# Shaping a minibinder against a sugar transporter subunit

The target is subunit IIB of a phosphotransferase system (PTS) sugar transporter from Anaerococcus, or possibly one domain of that subunit.

Target sequence: MGAEILLFRIDERLLHGQGQIWIRHCGANSVICVNDKAANDPVQQNLMKAMIDKSIAVSFYGVDKFISIFDKASPRQRFFIVVGSTQDAIKIIKSGIPIKEVNIGNIHDGEGKERITRAIYLSESDKDNLRKMRDDYNISFNTRSTPSGSDGSKEVDINDYL

The starting design is a helical minibinder of 65 residues: QREEELRRLVQELLAAAERGDVEAMEELYARLAELVADDEQYRESLAKMWEDVLEYYEEVQEARQ

The predicted pose of the binder on its target:
Amino acid sequence: MGAEILLFRIDERLLHGQGQIWIRHCGANSVICVNDKAANDPVQQNLMKAMIDKSIAVSFYGVDKFISIFDKASPRQRFFIVVGSTQDAIKIIKSGIPIKEVNIGNIHDGEGKERITRAIYLSESDKDNLRKMRDDYNISFNTRSTPSGSDGSKEVDINDYL
Amino acid sequence: QREEELRRLVQELLAAAERGDVEAMEELYARLAELVADDEQYRESLAKMWEDVLEYYEEVQEARQ
């Protein structure tokens, strides 16, 4: 049995308290934050690691570095992977890393974005990336903000907005 | 040593948010702010973390409704 990706999440906040709940729920033994800015910010890394249980390995990589090393993962690793944007997500998927489902957790408001939920705002560029994931790579989506959906938010079919 | 204390306080802050204890959350944030008072980069990152913790607290409260 090879290394396994238990959750692949897009969250512009990267690793937060909800990330901790997800990690506990999905059974990951390894967390990878893939973000160029965070990979070069040891202060941010220290605060993110402080939010995660000591027993779980936490690693930070830039996008290209992550892609280059993923095939070296130990077969015992069970990953929670978080990225900060749809742009980084599609780049990872295009590289052939075996992702089948993308959790869309948080994408911040911005100029020209459409509000999908209180946590998810999509630009046309975001939508183009998500369409490509769906159409070219057979990716399915979910918008659960927590593993159980117990935060009271209604799960939305993101495909209705693509 | 500072990283270990920071980790402990952050974990306590998350636990306070999970139980809805706003007074404890504010006290713990004040202690975190004091711990990094001499470091502008840490203060800026801590302030961003606080916003995320408040959002987490709100989500937990909504789930209880």

The site combines a largely nonpolar helical surface, formed by target Val43, Leu47, Ala50 and Met51, with a more polar region around target Arg13, His16 and Gln18. Helix 1 of the binder lies along target Asn46 to Lys54, while helix 3 runs from target Val43 toward the polar region.

All structures and binding outcomes here are computational predictions, and none has been measured. Mutations always refer to the binder. Each mutant is compared with the parent, the best design so far, which is initially the starting design.

## Contacts on helices 1 and 3

The first mutant combines Leu14Met, Tyr42Ile and Asp52His, and it scores far below the parent. In the parent, Leu14 rests against target Met51, Tyr42 touches target Val43 and hydrogen-bonds to target Asn46, and Asp52 hydrogen-bonds to target His16. Isoleucine cannot make a side-chain hydrogen bond, and histidine replaces a small acid with a ring. Either could matter, but the mutant has no reliable modelled arrangement in which to check.

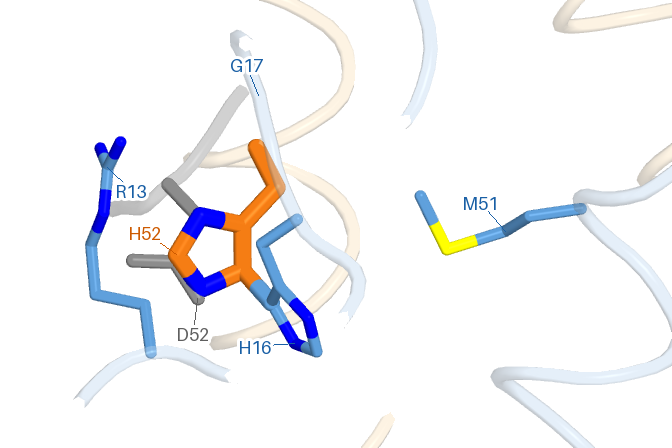
Asp52His near target Arg13, His16, Gly17 and Met51, with the old side chain in gray, the new one in orange and target residues in blue. In every panel, a dashed line is a polar contact in that particular model; a bond that most other predictions lack is treated as absent in the text.

Glu3His with Arg7Trp also ranks lower. The parent's Glu3 hydrogen-bonds to target Asn46. Its Arg7 lies against target Ala50 and Lys54 and hydrogen-bonds to the backbone of target Lys49 and Ile52. A bulky tryptophan may fit this backbone edge poorly, although the mutant's placement is uncertain and His3 could share the blame.

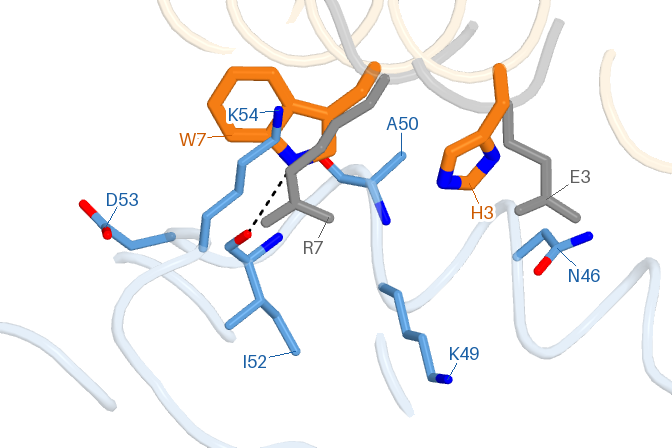
Arg7Trp and Glu3His beside target Asn46, Lys49, Ala50, Ile52 and Lys54.

Leu14Lys, Glu62Lys and Ala63Glu together leave the ranking about level. Lys14 keeps the contact with target Met51 and adds a hydrogen bond to its backbone, as a long carbon chain with a polar tip can. Glu63 gains a salt bridge to target Arg24 and a hydrogen bond to target His25. However, Lys62 gives up the bridge to target Arg118, and hydrogen bonds from binder Arg7 to target Ile52 and from binder Glu59 to target Gln18 disappear. Gains and losses may cancel, and the parent is retained.

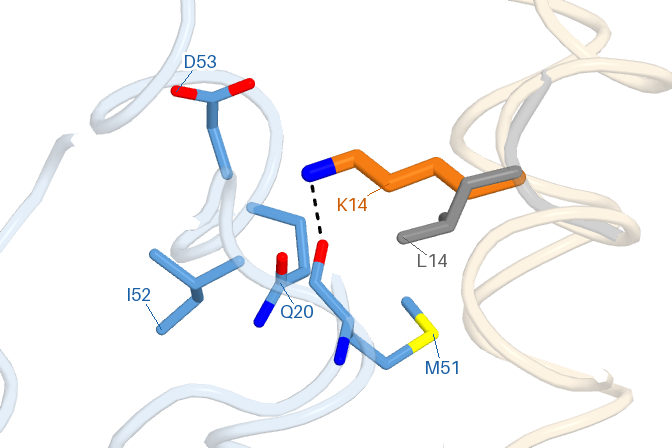
Leu14Lys near target Gln20, Met51, Ile52 and Asp53, with the old binder superimposed on the new pose.

A large predicted loss follows from Arg7Ile, Tyr42Phe and Tyr56Ser. Isoleucine cannot reproduce the hydrogen bonds of Arg7, phenylalanine lacks the hydroxyl of Tyr42, and serine removes the ring that Tyr56 lays over target Gly17 and Ile21. Without a dependable model of the complex, these remain competing explanations.

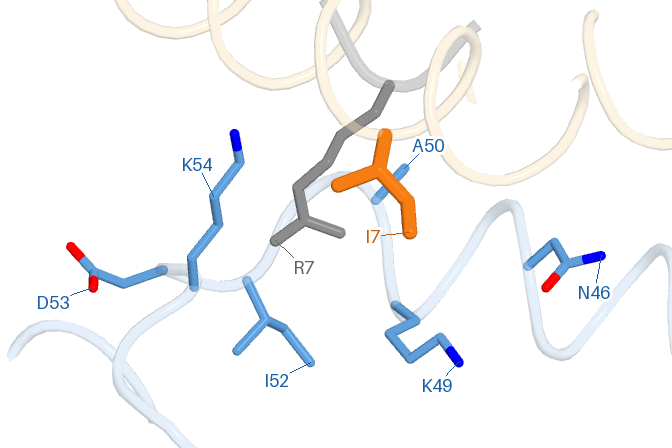
Arg7Ile beside target Asn46, Lys49, Ala50, Ile52 and Lys54.

The pair Glu55Lys and Ala63Gln is expected to hurt binding. The parent's Glu55 forms a salt bridge with target Arg13, whereas Ala63 has no consistent target contact. Placing a positive charge beside the arginine is the likelier cause, though the mutant cannot be positioned well enough to confirm it.

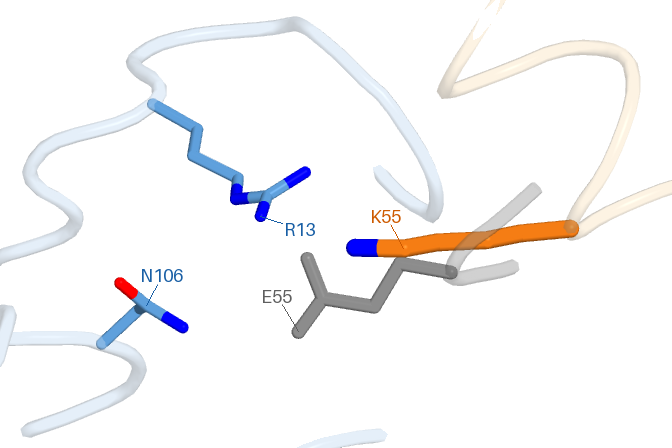
Glu55Lys near target Arg13 and Asn106.

## Around target His16, Asn46 and Leu47

Glu40Pro with Lys48Glu scores above the parent. Neither original residue touches the target consistently, nor does Pro40. Glu48, however, now lies against target His16, and binder Glu59 picks up contact with target Ile21. An acid plausibly suits the histidine's surroundings better than a lysine does, while proline may stiffen the start of helix 3. Their contributions are not separated, and both pass into the new parent.

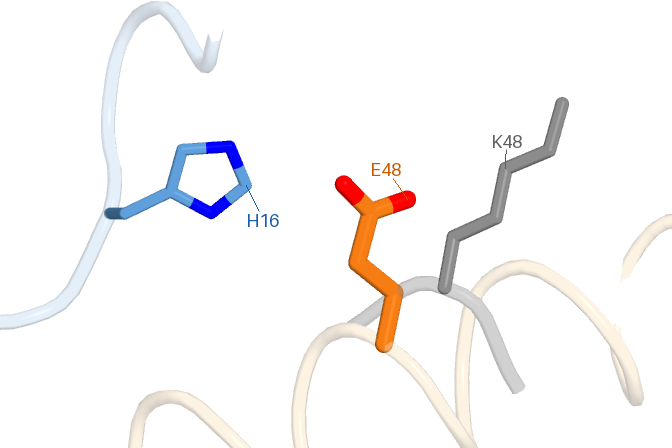
Lys48Glu beside target His16.

With Leu6Trp and Glu48Tyr, the design ranks far lower. The parent's Leu6 fits against target Leu47, and its Glu48 against target His16. Large aromatic rings could crowd either spot, and tyrosine also removes the newly introduced charge. No trustworthy pose emerges to distinguish these effects.

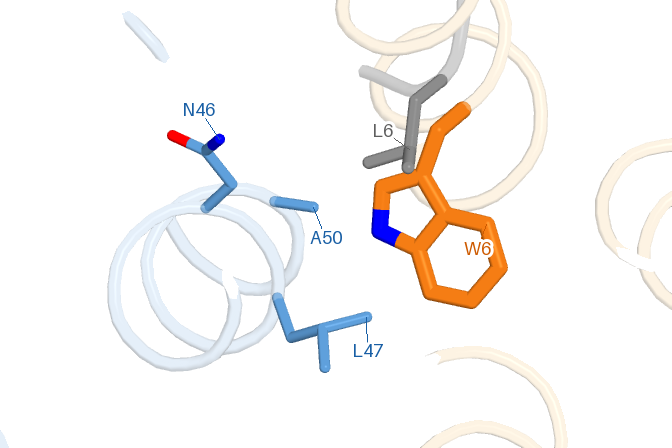
Leu6Trp near target Asn46, Leu47 and Ala50.

Glu3Lys, Glu48Ile and Asp52Glu likewise bring a large predicted loss. In this parent, Asp52 both hydrogen-bonds to target His16 and forms a salt bridge with target Arg13. Glutamate keeps the charge, but its extra methylene may misplace it. The mutant also strips the acids facing target Asn46 and His16 from positions 3 and 48, and its placement is unresolved, so length alone cannot be blamed.

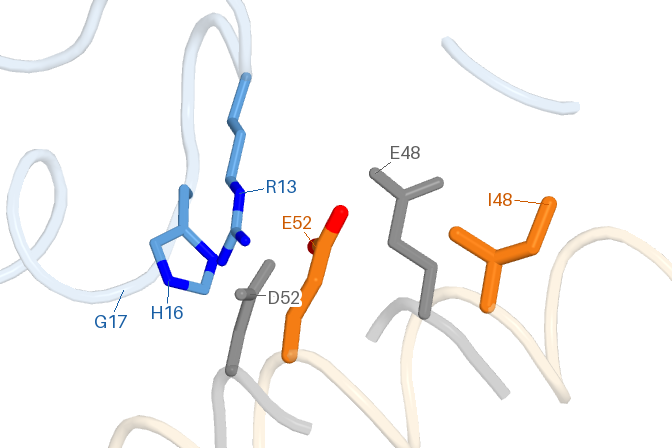
Asp52Glu and Glu48Ile near target Arg13, His16 and Gly17.

The mutant carrying Gln11Val and Ser45Glu scores below the parent. Ser45 only grazes target Val43 and Leu47, whereas Glu45 lies against target Gln44 and Leu47 and hydrogen-bonds to target His16. Meanwhile, Val11 loses the hydrogen bond from Gln11 to the backbone of target Ala50. That bond may be worth more than the new contacts, or the glutamate may pay a price for sitting against a nonpolar surface.

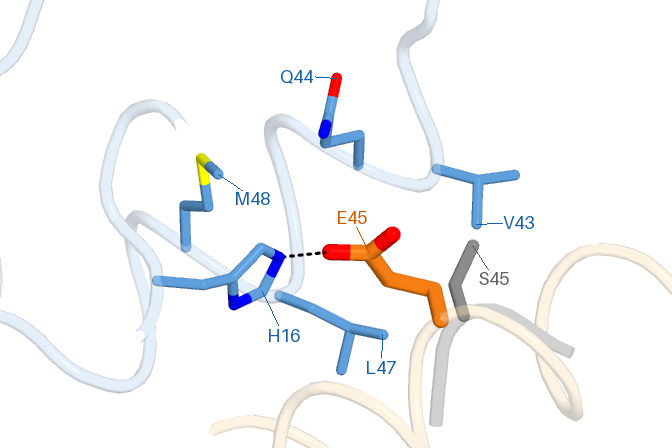
Ser45Glu among target His16, Val43, Gln44, Leu47 and Met48.

## From target Val43 to the Ile21 and Asp151 edge

Leu46Ile with Tyr56Glu makes little predicted difference. Ile46 meets target Leu47 more fully than Leu46 does. Glu56 trades the tyrosine's contact with target Ile21 for contacts with target Gly17 and Gln18, including a hydrogen bond to the latter's backbone. The binder shifts, its Glu48 hydrogen-bonding to target Gln44 and its Glu59 leaving target Ile21 for a salt bridge with target Arg13. This seems to be an alternative fit of similar quality, and the parent stays.

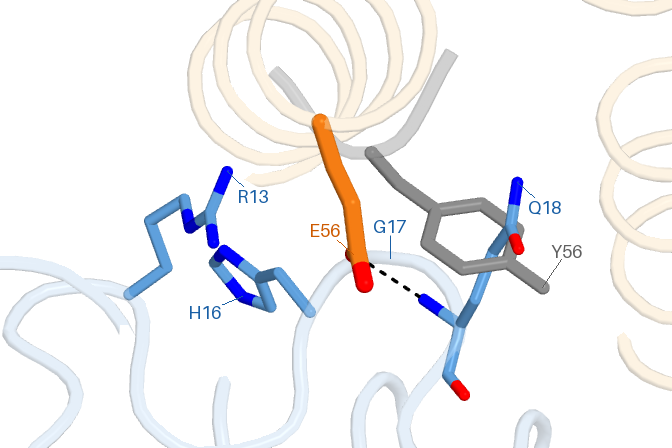
Tyr56Glu near target Arg13, His16, Gly17 and Gln18, with the old binder superimposed on the new pose.

When Tyr56Glu is paired with Tyr42Arg, the mutant scores far below the parent. Tyr42 in the parent covers target Val43 and Leu47 while hydrogen-bonding to target Asn46, and a flexible, charged arginine is a poor chemical match for that role. Since Glu56 is tolerated in the previous mutant, suspicion falls on Arg42. Still, Ile46 may compensate there, and the present mutant yields no convincing pose.

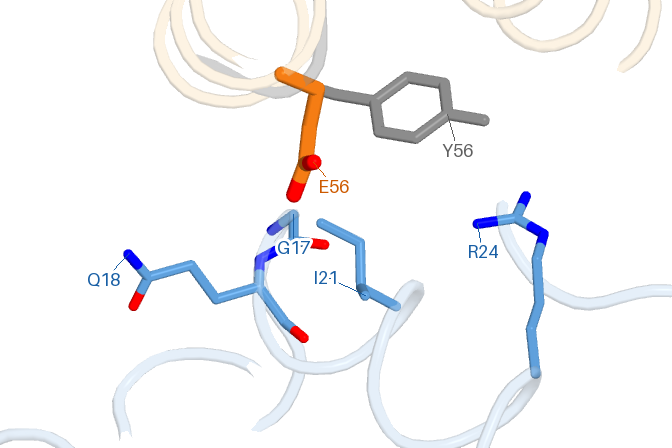
Tyr56Glu near target Gly17, Gln18, Ile21 and Arg24, with the mutant superimposed on the parent's pose.

Arg7Lys, Tyr42Leu and Glu59Trp are together expected to hurt binding greatly. Lysine offers fewer hydrogen-bond donors to the target backbone than arginine, and leucine offers none to target Asn46. Tryptophan would remove the repulsion between binder Glu59 and target Asp151, but it adds considerable bulk beside target Ile21. The binder's position is too uncertain to show which change dominates.

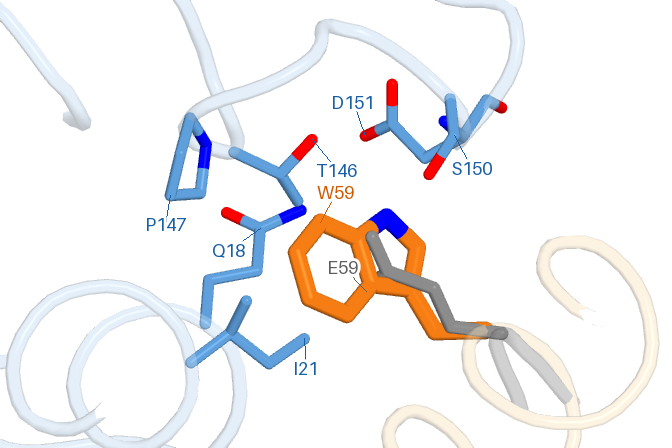
Glu59Trp near target Gln18, Ile21, Ser150 and Asp151, with the mutant superimposed on the parent's pose.

The combination Glu3Arg, Leu14Ala and Asp52Ser ranks far lower and has no well-defined pose. It reverses the charge facing target Asn46, shortens the side chain covering target Met51, and removes the acid between target Arg13 and His16. Histidine, glutamate and serine at binder position 52 all occur in large predicted losses. This suggests that both the charge and the length of aspartate matter, although other mutations accompany each replacement.

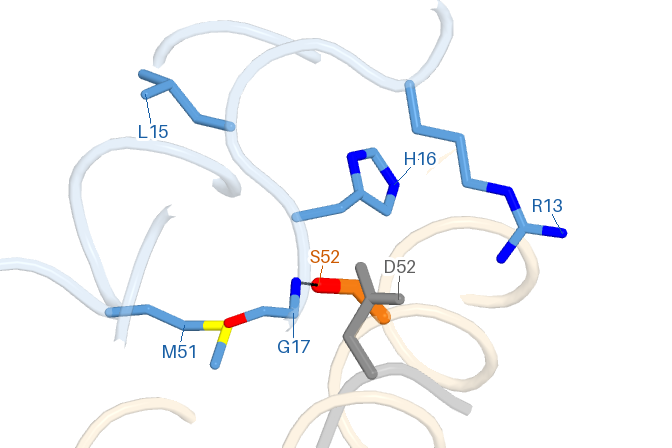
Asp52Ser near target Arg13, Leu15, His16, Gly17 and Met51.

Gln41Gly with Tyr42Ser gives a large predicted loss as well. The parent's Gln41 hydrogen-bonds to target Asp41 and joins Tyr42 in covering target Val43. The mutant cannot be placed reliably, but shrinking both side chains probably leaves that nonpolar surface uncovered.

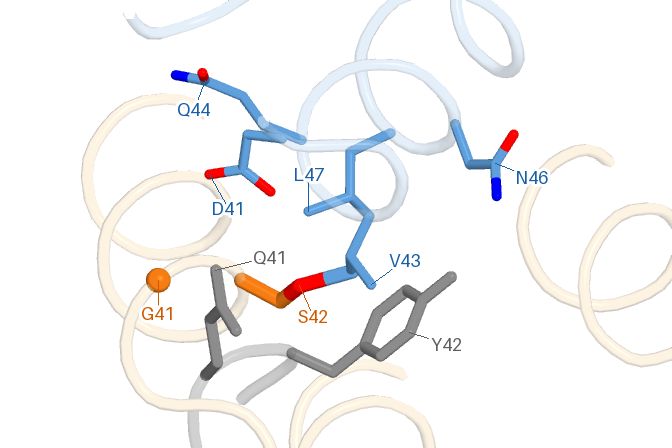
Tyr42Ser and Gln41Gly near target Asp41, Val43, Gln44, Asn46 and Leu47.

Ser45Gly, Glu59Asp and Glu62Arg together rank higher than the parent. The shorter Asp59 keeps contact with target Ile21 but no longer crowds the like charge of target Asp151. Arg62 lies against that aspartate, which Glu62 only brushes. Gly45 just grazes target Leu47, and the contacts reveal no benefit from it. A better match of charges around target Asp151 is a plausible explanation, and all three mutations are carried forward.

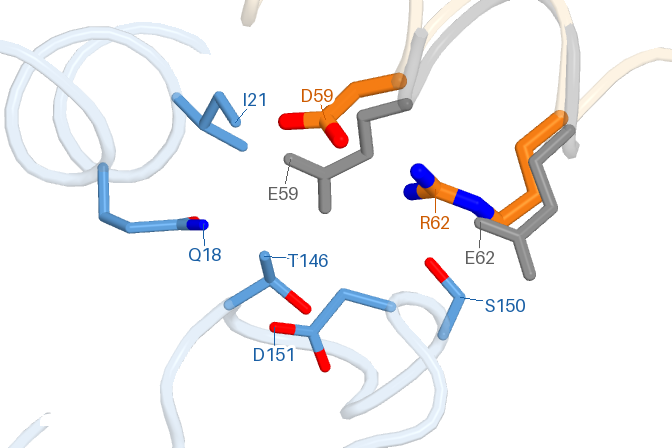
Glu59Asp and Glu62Arg near target Gln18, Ile21, Ser150 and Asp151.

## Around target Ala50 and Met51

Arg7His with Met49Leu produces a predicted gain. In the current parent, Arg7 touches target Ala50 and Lys54 but lacks its earlier backbone hydrogen bonds. His7 keeps the contacts and restores the bonds to target Lys49 and Ile52, perhaps because a compact polar ring fits here without putting a full positive charge near the target's lysines. Leu49 contacts target Met51, as Met49 does. Binder Leu6 gains contact with target Asn46, while binder Glu3 loses its hydrogen bond to that residue. Neither mutation is tested alone, and both are kept.

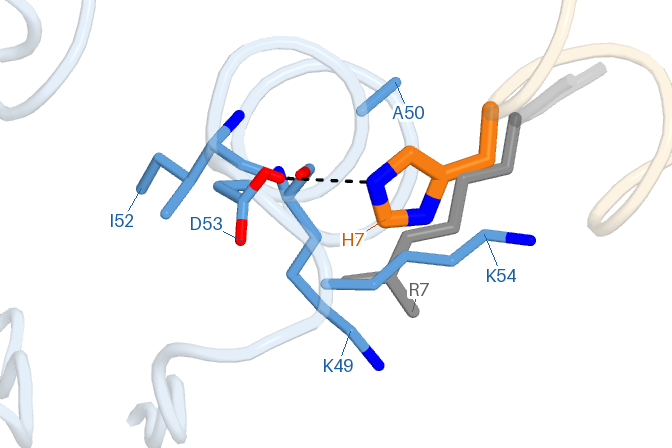
Arg7His beside target Lys49, Ala50, Ile52, Asp53 and Lys54.

## The whole interface

This last mutant is the best design overall. It scores far above the starting design, has a confidently predicted interface, and carries Arg7His, Glu40Pro, Ser45Gly, Lys48Glu, Met49Leu, Glu59Asp and Glu62Arg.

Final sequence: QREEELHRLVQELLAAAERGDVEAMEELYARLAELVADDPQYREGLAELWEDVLEYYEDVQRARQ

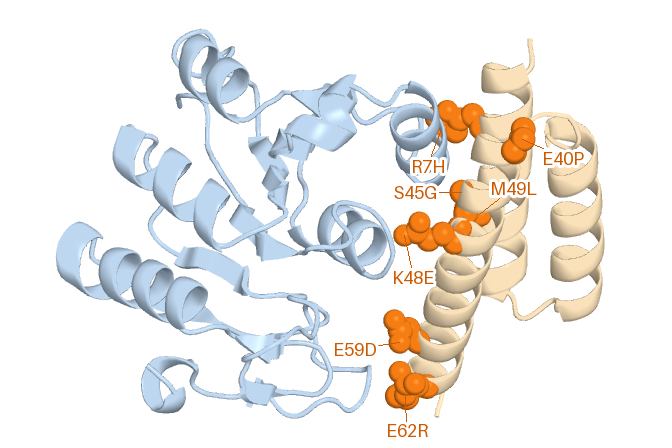
The final complex, with the target in pale blue, the binder in pale orange and side chains that differ from the start as orange spheres.

Because every mutant changes several residues, the preferences at individual positions are inferences. The predictions favor aliphatic side chains over target Leu47, Ala50 and Met51, supplied by binder Leu6, Val10, Leu14, Leu49 and Val53. Beside these, binder His7 and Gln11 provide hydrogen bonds to the target backbone. Binder Gln41 and Tyr42 cover target Val43 while making polar contacts, and every mutant that replaces Tyr42 ranks far lower.

Around target Arg13, His16 and Gln18, the predictions favor acids: binder Glu48, Asp52, Glu55 and Asp59. Binder Tyr56 covers target Ile21, though glutamate is tolerated there alongside Ile46. Near target Asp151, they favor the shorter acid at binder position 59 together with Arg62, although Arg62 is not among the final model's contacts.

The changes to avoid, on these predictions, are replacing binder Tyr42 or Asp52, reversing the charge of Glu3 or Glu55, removing the hydrogen-bonding group at position 7 or 11, and introducing bulky aromatic rings at positions 6, 7, 48 or 59.